Designing a minibinder for a NUDIX hydrolase

The target was a NUDIX hydrolase from Alphaproteobacteria, possibly one domain of it: MKSPKAPRPKKKAAIGEEPRRQYAALPWRIGEGVEILLASSRESRRWIIPKGWPMRGKKPHAAAALEALQEAGLVGKIEKIRIGAFHYHKRLKNGADILCQVDVFPMRVQRQRKSWPEKEQRVTQWFTFADAAEEVREPELKTLILDFGERQTAAK

The starting binder had this sequence: DEESDEELQEAIENVQLALLELGKFLQRIEESGQAEEFRNGGLPYDEVERIFKAINDAFDAFVAALNQ

Predicted structure:
Amino acid sequence: MKSPKAPRPKKKAAIGEEPRRQYAALPWRIGEGVEILLASSRESRRWIIPKGWPMRGKKPHAAAALEALQEAGLVGKIEKIRIGAFHYHKRLKNGADILCQVDVFPMRVQRQRKSWPEKEQRVTQWFTFADAAEEVREPELKTLILDFGERQTAAK
Amino acid sequence: DEESDEELQEAIENVQLALLELGKFLQRIEESGQAEEFRNGGLPYDEVERIFKAINDAFDAFVAALNQ
Repeated sequence: MKSPKAPRPKKKAAIGEEPRRQYAALPWRIGEGVEILLASSRESRRWIIPKGWPMRGKKPHAAAALEALQEAGLVGKIEKIRIGAFHYHKRLKNGADILCQVDVFPMRVQRQRKSWPEKEQRVTQWFTFADAAEEVREPELKTLILDFGERQTAAK
Repeated sequence: DEESDEELQEAIENVQLALLELGKFLQRIEESGQAEEFRNGGLPYDEVERIFKAINDAFDAFVAALNQ
């Protein structure tokens, strides 16, 4: 008898064992080589990929594509299977920190709209995949970007 | 023609963005605990969520039909 593993560890606020999920698009295109789009707030200048919380009735990759549209105006074809995940701590308004796991879905960008909801709150910029990996802060995301960029380059 | 297809695609995207905004609003209500207060104030929150899901499903089907 196989037993599903569902151990619920402590009930404390430090629930690092059960991360909250987010979904992200890794927006890419072929320019001179593989390029990655990053977005940052105009205030913090922290470069990251578009991401957000689960959406009711949407599969994870569809949610990621909609976040890319809302945050960065991106339209394209998103992969249904994630290439991996990265983790970060998010500070909530009530002062609590939660661990987030962000599943990453590659999205080949076909165009960027001229207007979109968060255009004035964010800066978007295309980077070579190596530069994008240097700009993001999360080590796992750096690795995902480098591995993806190398695979896409080799497929050429 | 190509301009008409581009206009249709942008209209579809605008609807997707509007539905996304509304979905995020409903999610914030649920996460904040305000859903019970809305129900107590006579707002039919469970019905709104059910109808919202149906709208999303129908729109996804519409888009899928256009893309075959």

All structures and binding outcomes described here were predicted by computation, and none was measured.

The first design took the starting binder as its template and changed S to D at position 4, N to D at position 14 and R to K at position 28. Only N14 had steadily touched the target, through a hydrogen bond to R113. The combination was predicted to be neutral, and the template stayed. D14 formed a salt bridge with the same arginine, while the other two positions still made no lasting contact.

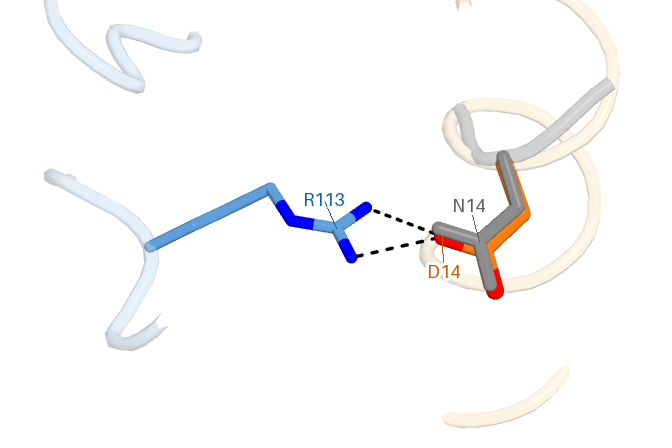
N to D at binder position 14 beside R113, with the old side chain in gray, the new one in orange and target residues in blue. The close-ups each come from a single predicted structure, whose polar contacts are dashed; the discussion ignores those that don't recur across predictions.

The next design combined E to T at position 13, L to R at position 17 and E to R at position 49. E13 had formed salt bridges with target R111 and R113, E49 had paired with target R56, and L17 had rested on target L69, Q70 and P117. These mutations were predicted to diminish binding sharply, and no reliable complex emerged. Removing two acids and adding two arginines probably suited this positively charged surface poorly.

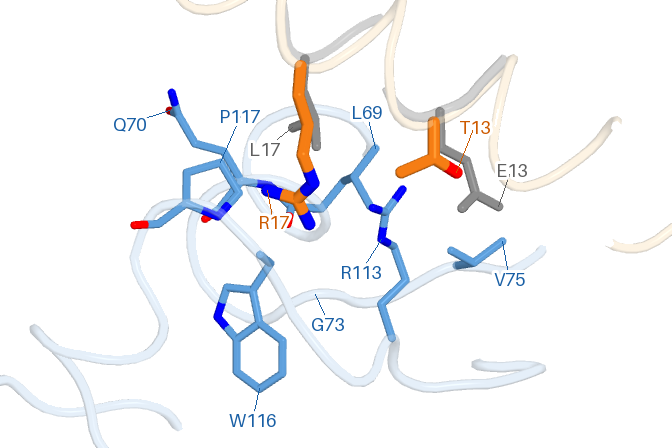
L to R at position 17 and E to T at position 13, overlaid on the earlier pose near target L69, Q70, V75, R113 and P117.

Another design changed Q to N at position 16, L to M at position 20 and E to V at position 30. Q16 had touched target L66, L20 had lain against target M55, L66 and Q70, and E30 had paired with target R56. The set was predicted to be strongly deleterious. The binder could not be placed with confidence, leaving no way to tell whether altered packing or the missing acid mattered more.

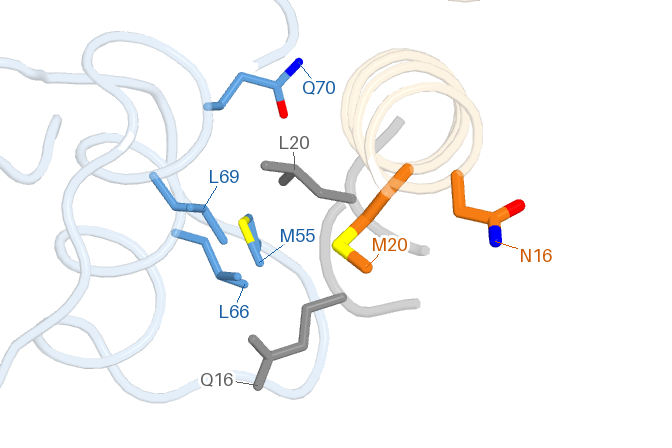
L to M at position 20 and Q to N at position 16, with target M55, L66, L69 and Q70.

L to M at position 20 was then paired with K to I at position 24. Next to the patch covered by L20, K24 had made a salt bridge with target E67 and a hydrogen bond to target Q70. Predicted binding fell steeply, again without a dependable pose. Isoleucine can make neither of those bonds, although the methionine, shared with the previous design, may also have contributed.

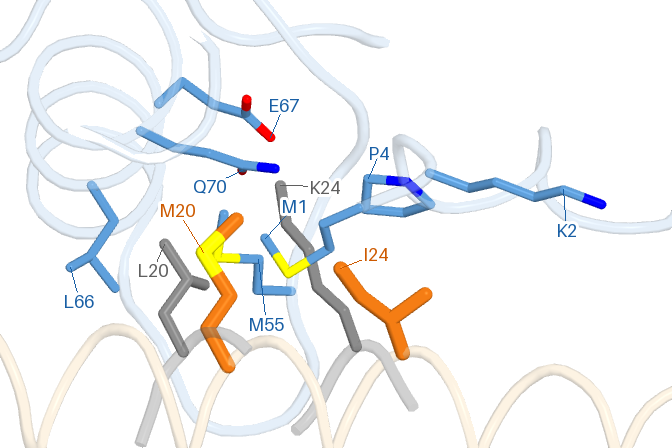
L to M at position 20 and K to I at position 24, near target M55, L66, E67 and Q70.

A single mutation followed, L to F at position 20, replacing the leucine that sat on target M55, L66 and Q70. It was predicted to boost binding greatly, and this design became the template. F20 kept those partners and also reached target E67. Binder K24 and Q27 now packed against target M55, and Q27 hydrogen-bonded to the backbone of target R56. The broad ring probably filled this patch more fully and helped seat the surrounding helix.

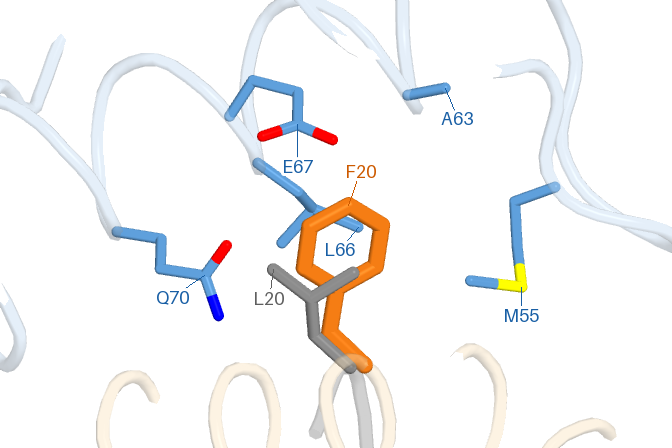
L to F at position 20 among target M55, A63, L66, E67 and Q70.

Next came G to N at position 23, where the glycine had only grazed target M55. The mutation was predicted to be severely deleterious and was not kept. N23 packed on M55 and bonded to the backbone of target R56, and binder N56 gained a hydrogen bond to target K58. However, binder K24 and Q27 came off M55, and K24 lost its salt bridge to target E67. In this template, accommodating the new side chain apparently disturbed its neighbors.

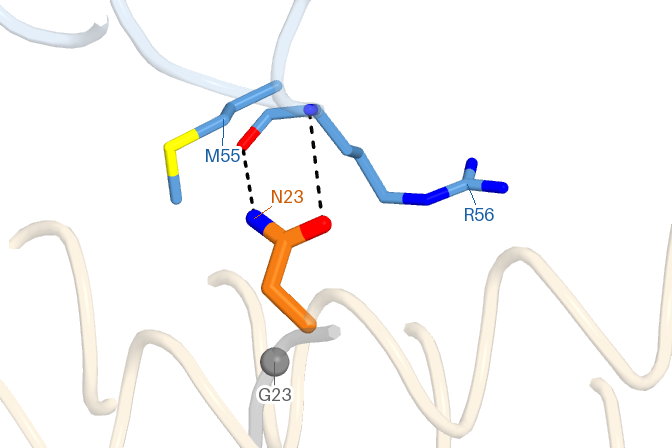
G to N at position 23 beside target M55 and R56.

The following design made E to R at position 30, K to Y at position 53 and A to E at position 58. E30 had by now only brushed target R56, and the other two had no stable contact. Together they were predicted to be beneficial, and all three entered the template. Y53, on the binder's third helix, packed against R56, while R30 and E58 found no steady partner and binder E49 lost its salt bridge to R56. Aromatic rings pack well against arginine, making Y53 a plausible contributor, but this design did not isolate it.

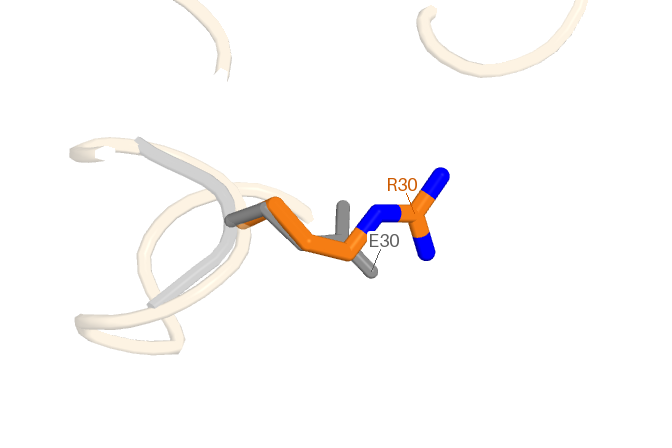
E to R at position 30, with the old binder overlaid on the new pose and no target residue near enough to draw.

Y to W at position 53 enlarged the ring that lay against target R56. The change was predicted to be neutral, so tyrosine remained. The tryptophan kept R56 and reached target M55 as well, suggesting that either ring supplied the useful packing.

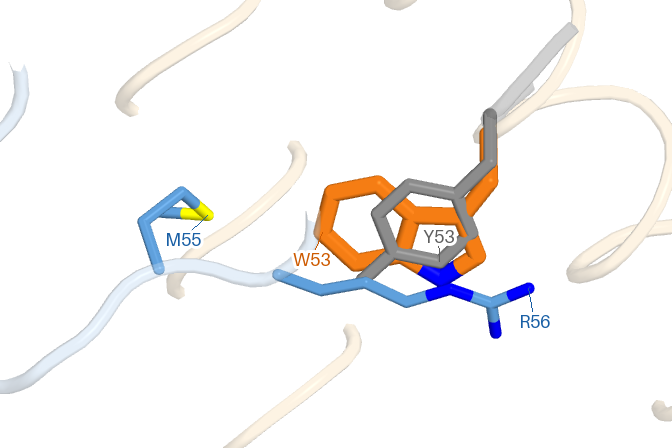
Y to W at position 53 with target M55 and R56.

I to L at position 29 altered a residue with no regular target contact. Predicted binding was essentially unchanged, as was the template. The leucine also stayed out of the interface, and although binder E49 regained its salt bridge to target R56, that brought no evident advantage.

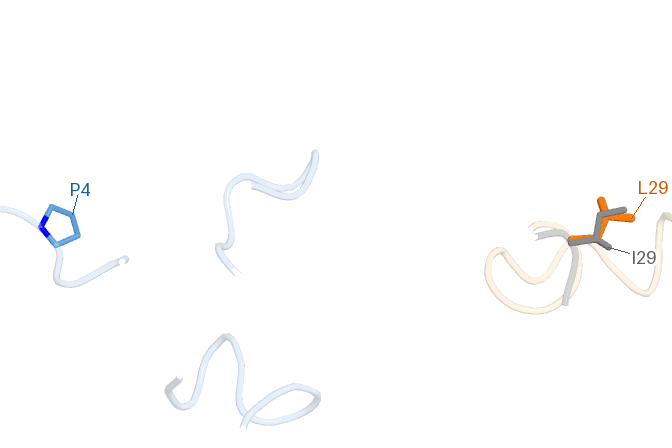
I to L at position 29, shown with target P4.

The next design combined N to D at position 14 with G to N at position 23. N14 had hydrogen-bonded to target R113, and G23 had lightly touched target M55. The pair was predicted to boost binding and was carried forward. D14 formed a salt bridge with R113, while N23 packed on M55 and bonded to the backbone of target R56, a bond that binder Q27 gave up. Binder E10, E49 and N56 gained polar contacts with target R113, R56 and G57, respectively.

Neither mutation had helped in its earlier setting. This time binder K24 kept its contacts, so the value of N23 seems to have depended on D14, the intervening template changes, or both.

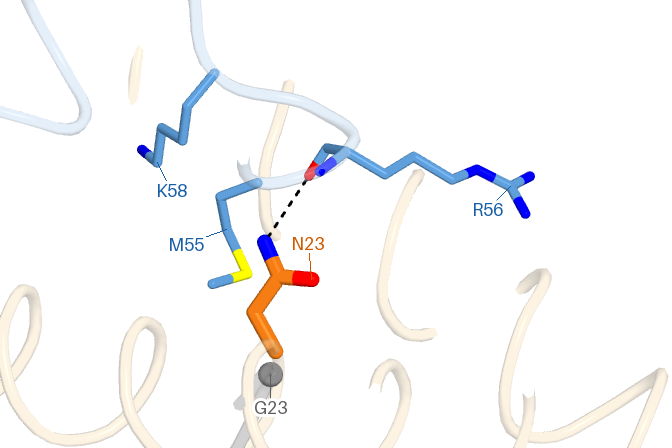
G to N at position 23 with target M55, R56 and K58.

F to Y at position 20 was then tried with R to A at position 30. F20 had covered target M55, L66, E67 and Q70, while R30 had sat near the similarly charged target R56. The design was predicted to be deleterious and was set aside. Y20 hydrogen-bonded to E67 but left L66, binder K24 lost its bond to Q70, and binder Q27 came off M55. A30 made no steady contact. The hydroxyl may have shifted the ring from its nonpolar seat, though the alanine could share the blame.

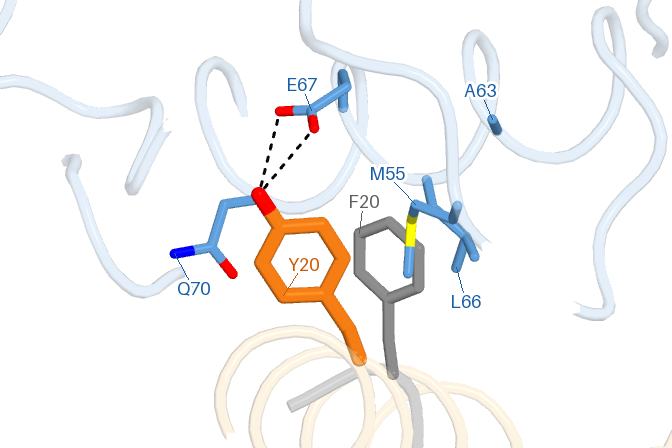
F to Y at position 20 among target M55, A63, L66, E67 and Q70.

Y to N at position 53 replaced the ring resting on target R56 with a small amide. This was predicted to diminish binding. N53 scarcely reached R56, binder E49 lost its salt bridge there, and binder N56 lost its bond to target G57. Since tryptophan had been tolerated, the position probably needed a broad surface against the arginine.

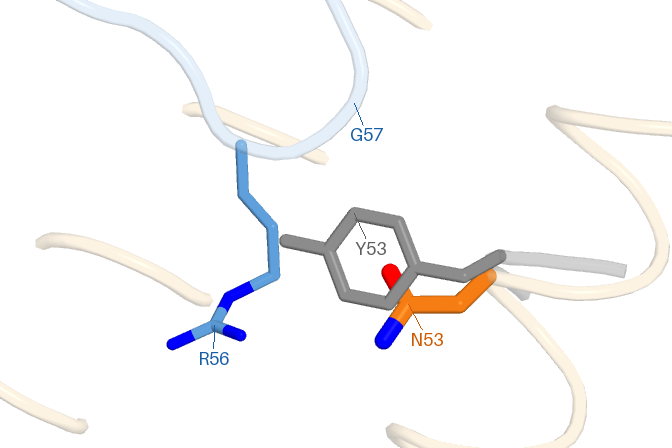
Y to N at position 53 near target R56 and G57.

Another design restored two starting residues, with F to L at position 20 and R to E at position 30. The phenylalanine had spanned target M55, L66, E67 and Q70, and the arginine had been close to target R56. The reversal was predicted to be deleterious. L20 fell short of E67, E30 found no steady partner, and binder N23, K24 and Q27 all stopped packing on M55. This fitted the earlier suggestion that the ring supported its neighbors.

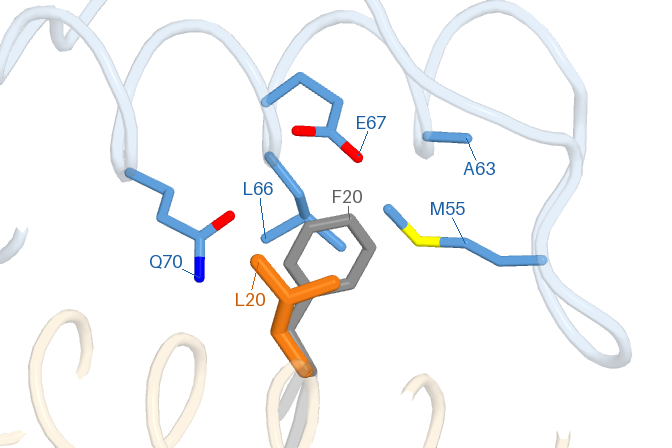
F to L at position 20 with target M55, A63, L66, E67 and Q70.

Three mutations came next: E to A at position 10, E to D at position 21 and K to A at position 24. E10 had shared a backbone hydrogen bond with target R113, E21 had bonded to target Q70, and K24 had engaged target M55, E67 and Q70. The trio was predicted to diminish binding. A10 and D21 kept only glancing contacts and A24 had none. Binder Y53 reached target G57, but binder Q27 left M55. The shorter side chains probably could not span the gap to their partners.

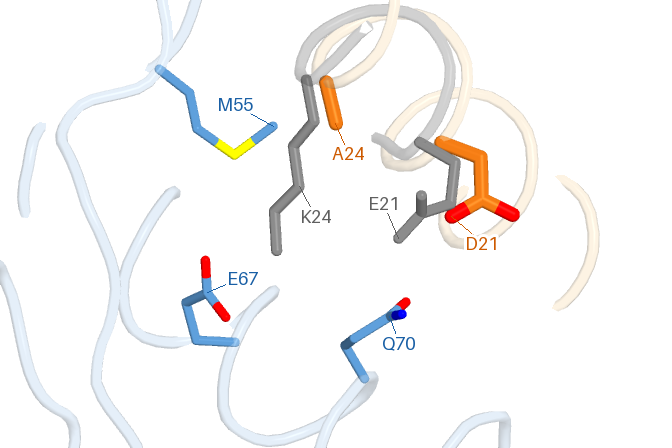
K to A at position 24 and E to D at position 21, near target M55, E67 and Q70.

E to M at position 10 was combined with Q to V at position 27. E10 had its bond with target R113, while Q27 had packed on target M55 and bonded to the backbone of target P54. A large loss of binding was predicted. M10 only skimmed target R111 and R113, and V27 lost contact. Binder K24 released target M55 and E67, and binder N56 released target G57. Losing polar contacts at both ends of the helix's binding face may have loosened its whole grip.

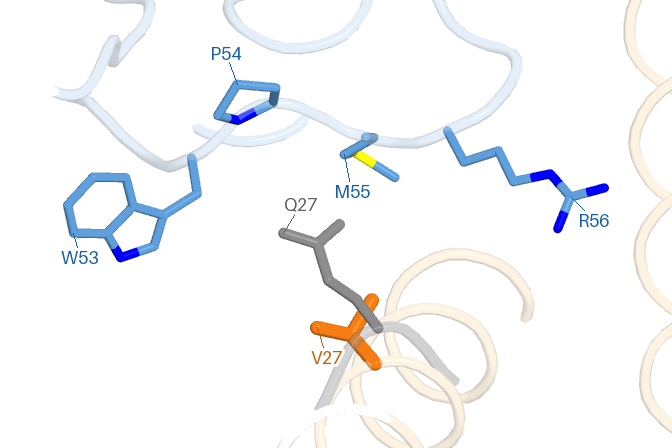
Q to V at position 27 beside target W53, P54, M55 and R56.

The next design changed Q to M at position 9 and L to N at position 17. Q9 had hardly touched target R111, whereas L17 had nestled against target L69, Q70 and P117. The pair was predicted to be highly deleterious. M9 remained marginal, and N17 kept L69 and P117 while hydrogen-bonding to Q70. Farther away, binder E49 and N56 lost their bonds to target R56, G57 and K58. An amide was probably a poor substitute on this largely nonpolar patch.

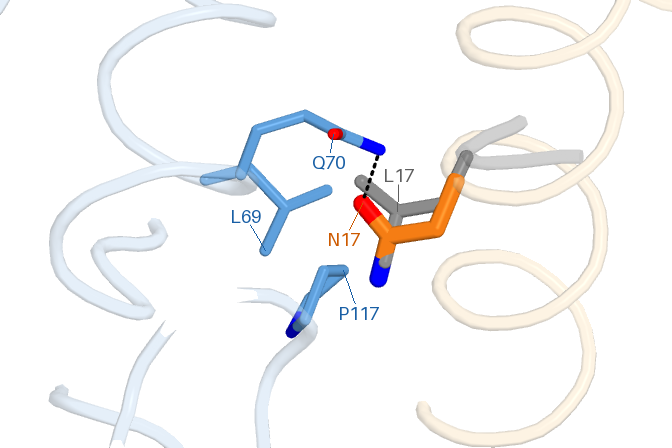
L to N at position 17 with target L69, Q70 and P117.

L to E at position 17 changed that same leucine alone, on target L69, Q70 and P117. It too was predicted to diminish binding sharply. E17 gained a salt bridge with target R113 but stopped packing on Q70, while binder K24 lost its bond to Q70 and binder Q27 left target M55. The salt bridge likely could not repay the cost of placing a charge against L69 and P117.

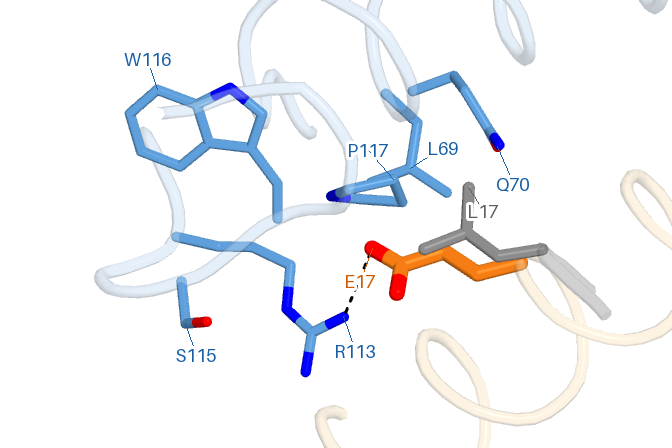
L to E at position 17 near target L69, Q70, R113, W116 and P117.

N to M at position 56 replaced an asparagine that hydrogen-bonded to target K58 and the backbone of target G57. The predicted effect was neutral, and the asparagine stayed. Methionine packed against both residues, apparently making up for the lost bonds.

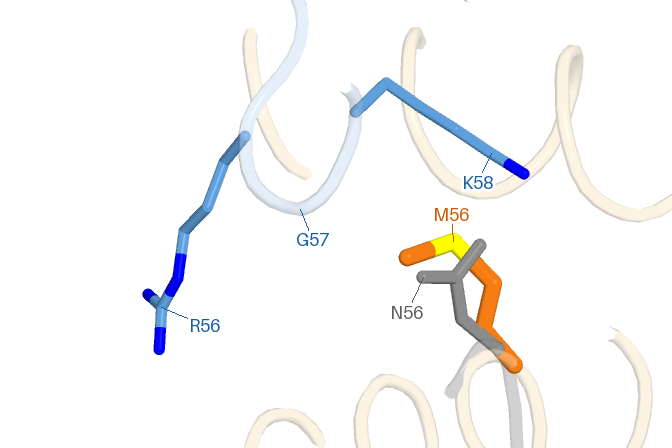
N to M at position 56 beside target R56, G57 and K58.

L to F at position 17 put a ring where leucine had met target L69, Q70 and P117. The mutation was predicted to be strongly deleterious. F17 kept L69 and P117 and reached target R113 and W116, but left Q70, and binder K24 lost its contacts with target M55, E67 and Q70. The bulkier residue may have displaced the helix, implying that shape mattered here as well as nonpolar character.

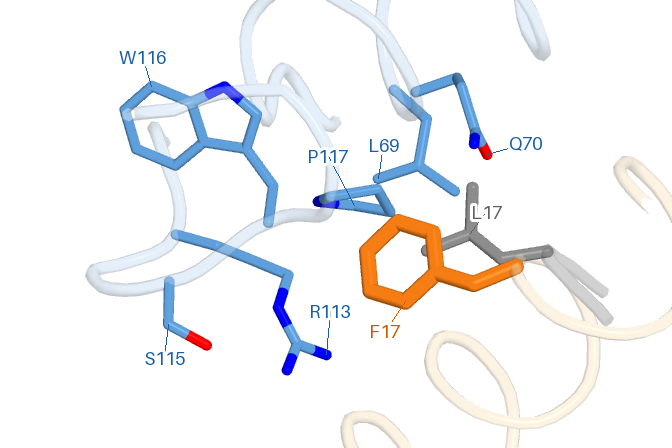
L to F at position 17 among target L69, Q70, R113, W116 and P117.

The best design was therefore the template carrying D14, F20, N23, R30, Y53 and E58. It was confidently placed on the target and predicted to bind far better than the starting binder: DEESDEELQEAIEDVQLALFELNKFLQRIRESGQAEEFRNGGLPYDEVERIFYAINDEFDAFVAALNQ

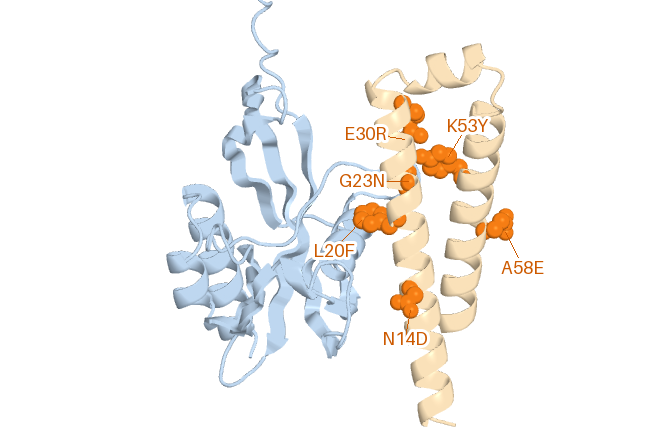
The whole final complex, with the target in pale blue, the binder in pale orange and side chains that differ from the start as orange spheres.

For this target, the predictions favored a first helix with leucine at position 17, against target L69, Q70 and P117, and phenylalanine at position 20, against target M55, L66, E67 and Q70. Around that core they favored acidic E13 and D14 facing target R111 and R113, and the long polar residues E21, K24 and Q27 reaching target Q70, E67 and the P54 backbone, though these were only tested in combinations. N23 suited the target's M55 and R56 only in the right setting. On the third helix, they favored an aromatic residue at position 53 against target R56 and accepted asparagine or methionine at position 56, with E49 and D60 pairing with target R56 and K58.

The predictions weighed against polar, charged or bulkier replacements for binder L17, a small residue at position 53, and designs that shortened the polar side chains or pulled K24 from its partners. A new hydrogen bond or salt bridge was often no gain when neighboring contacts were lost.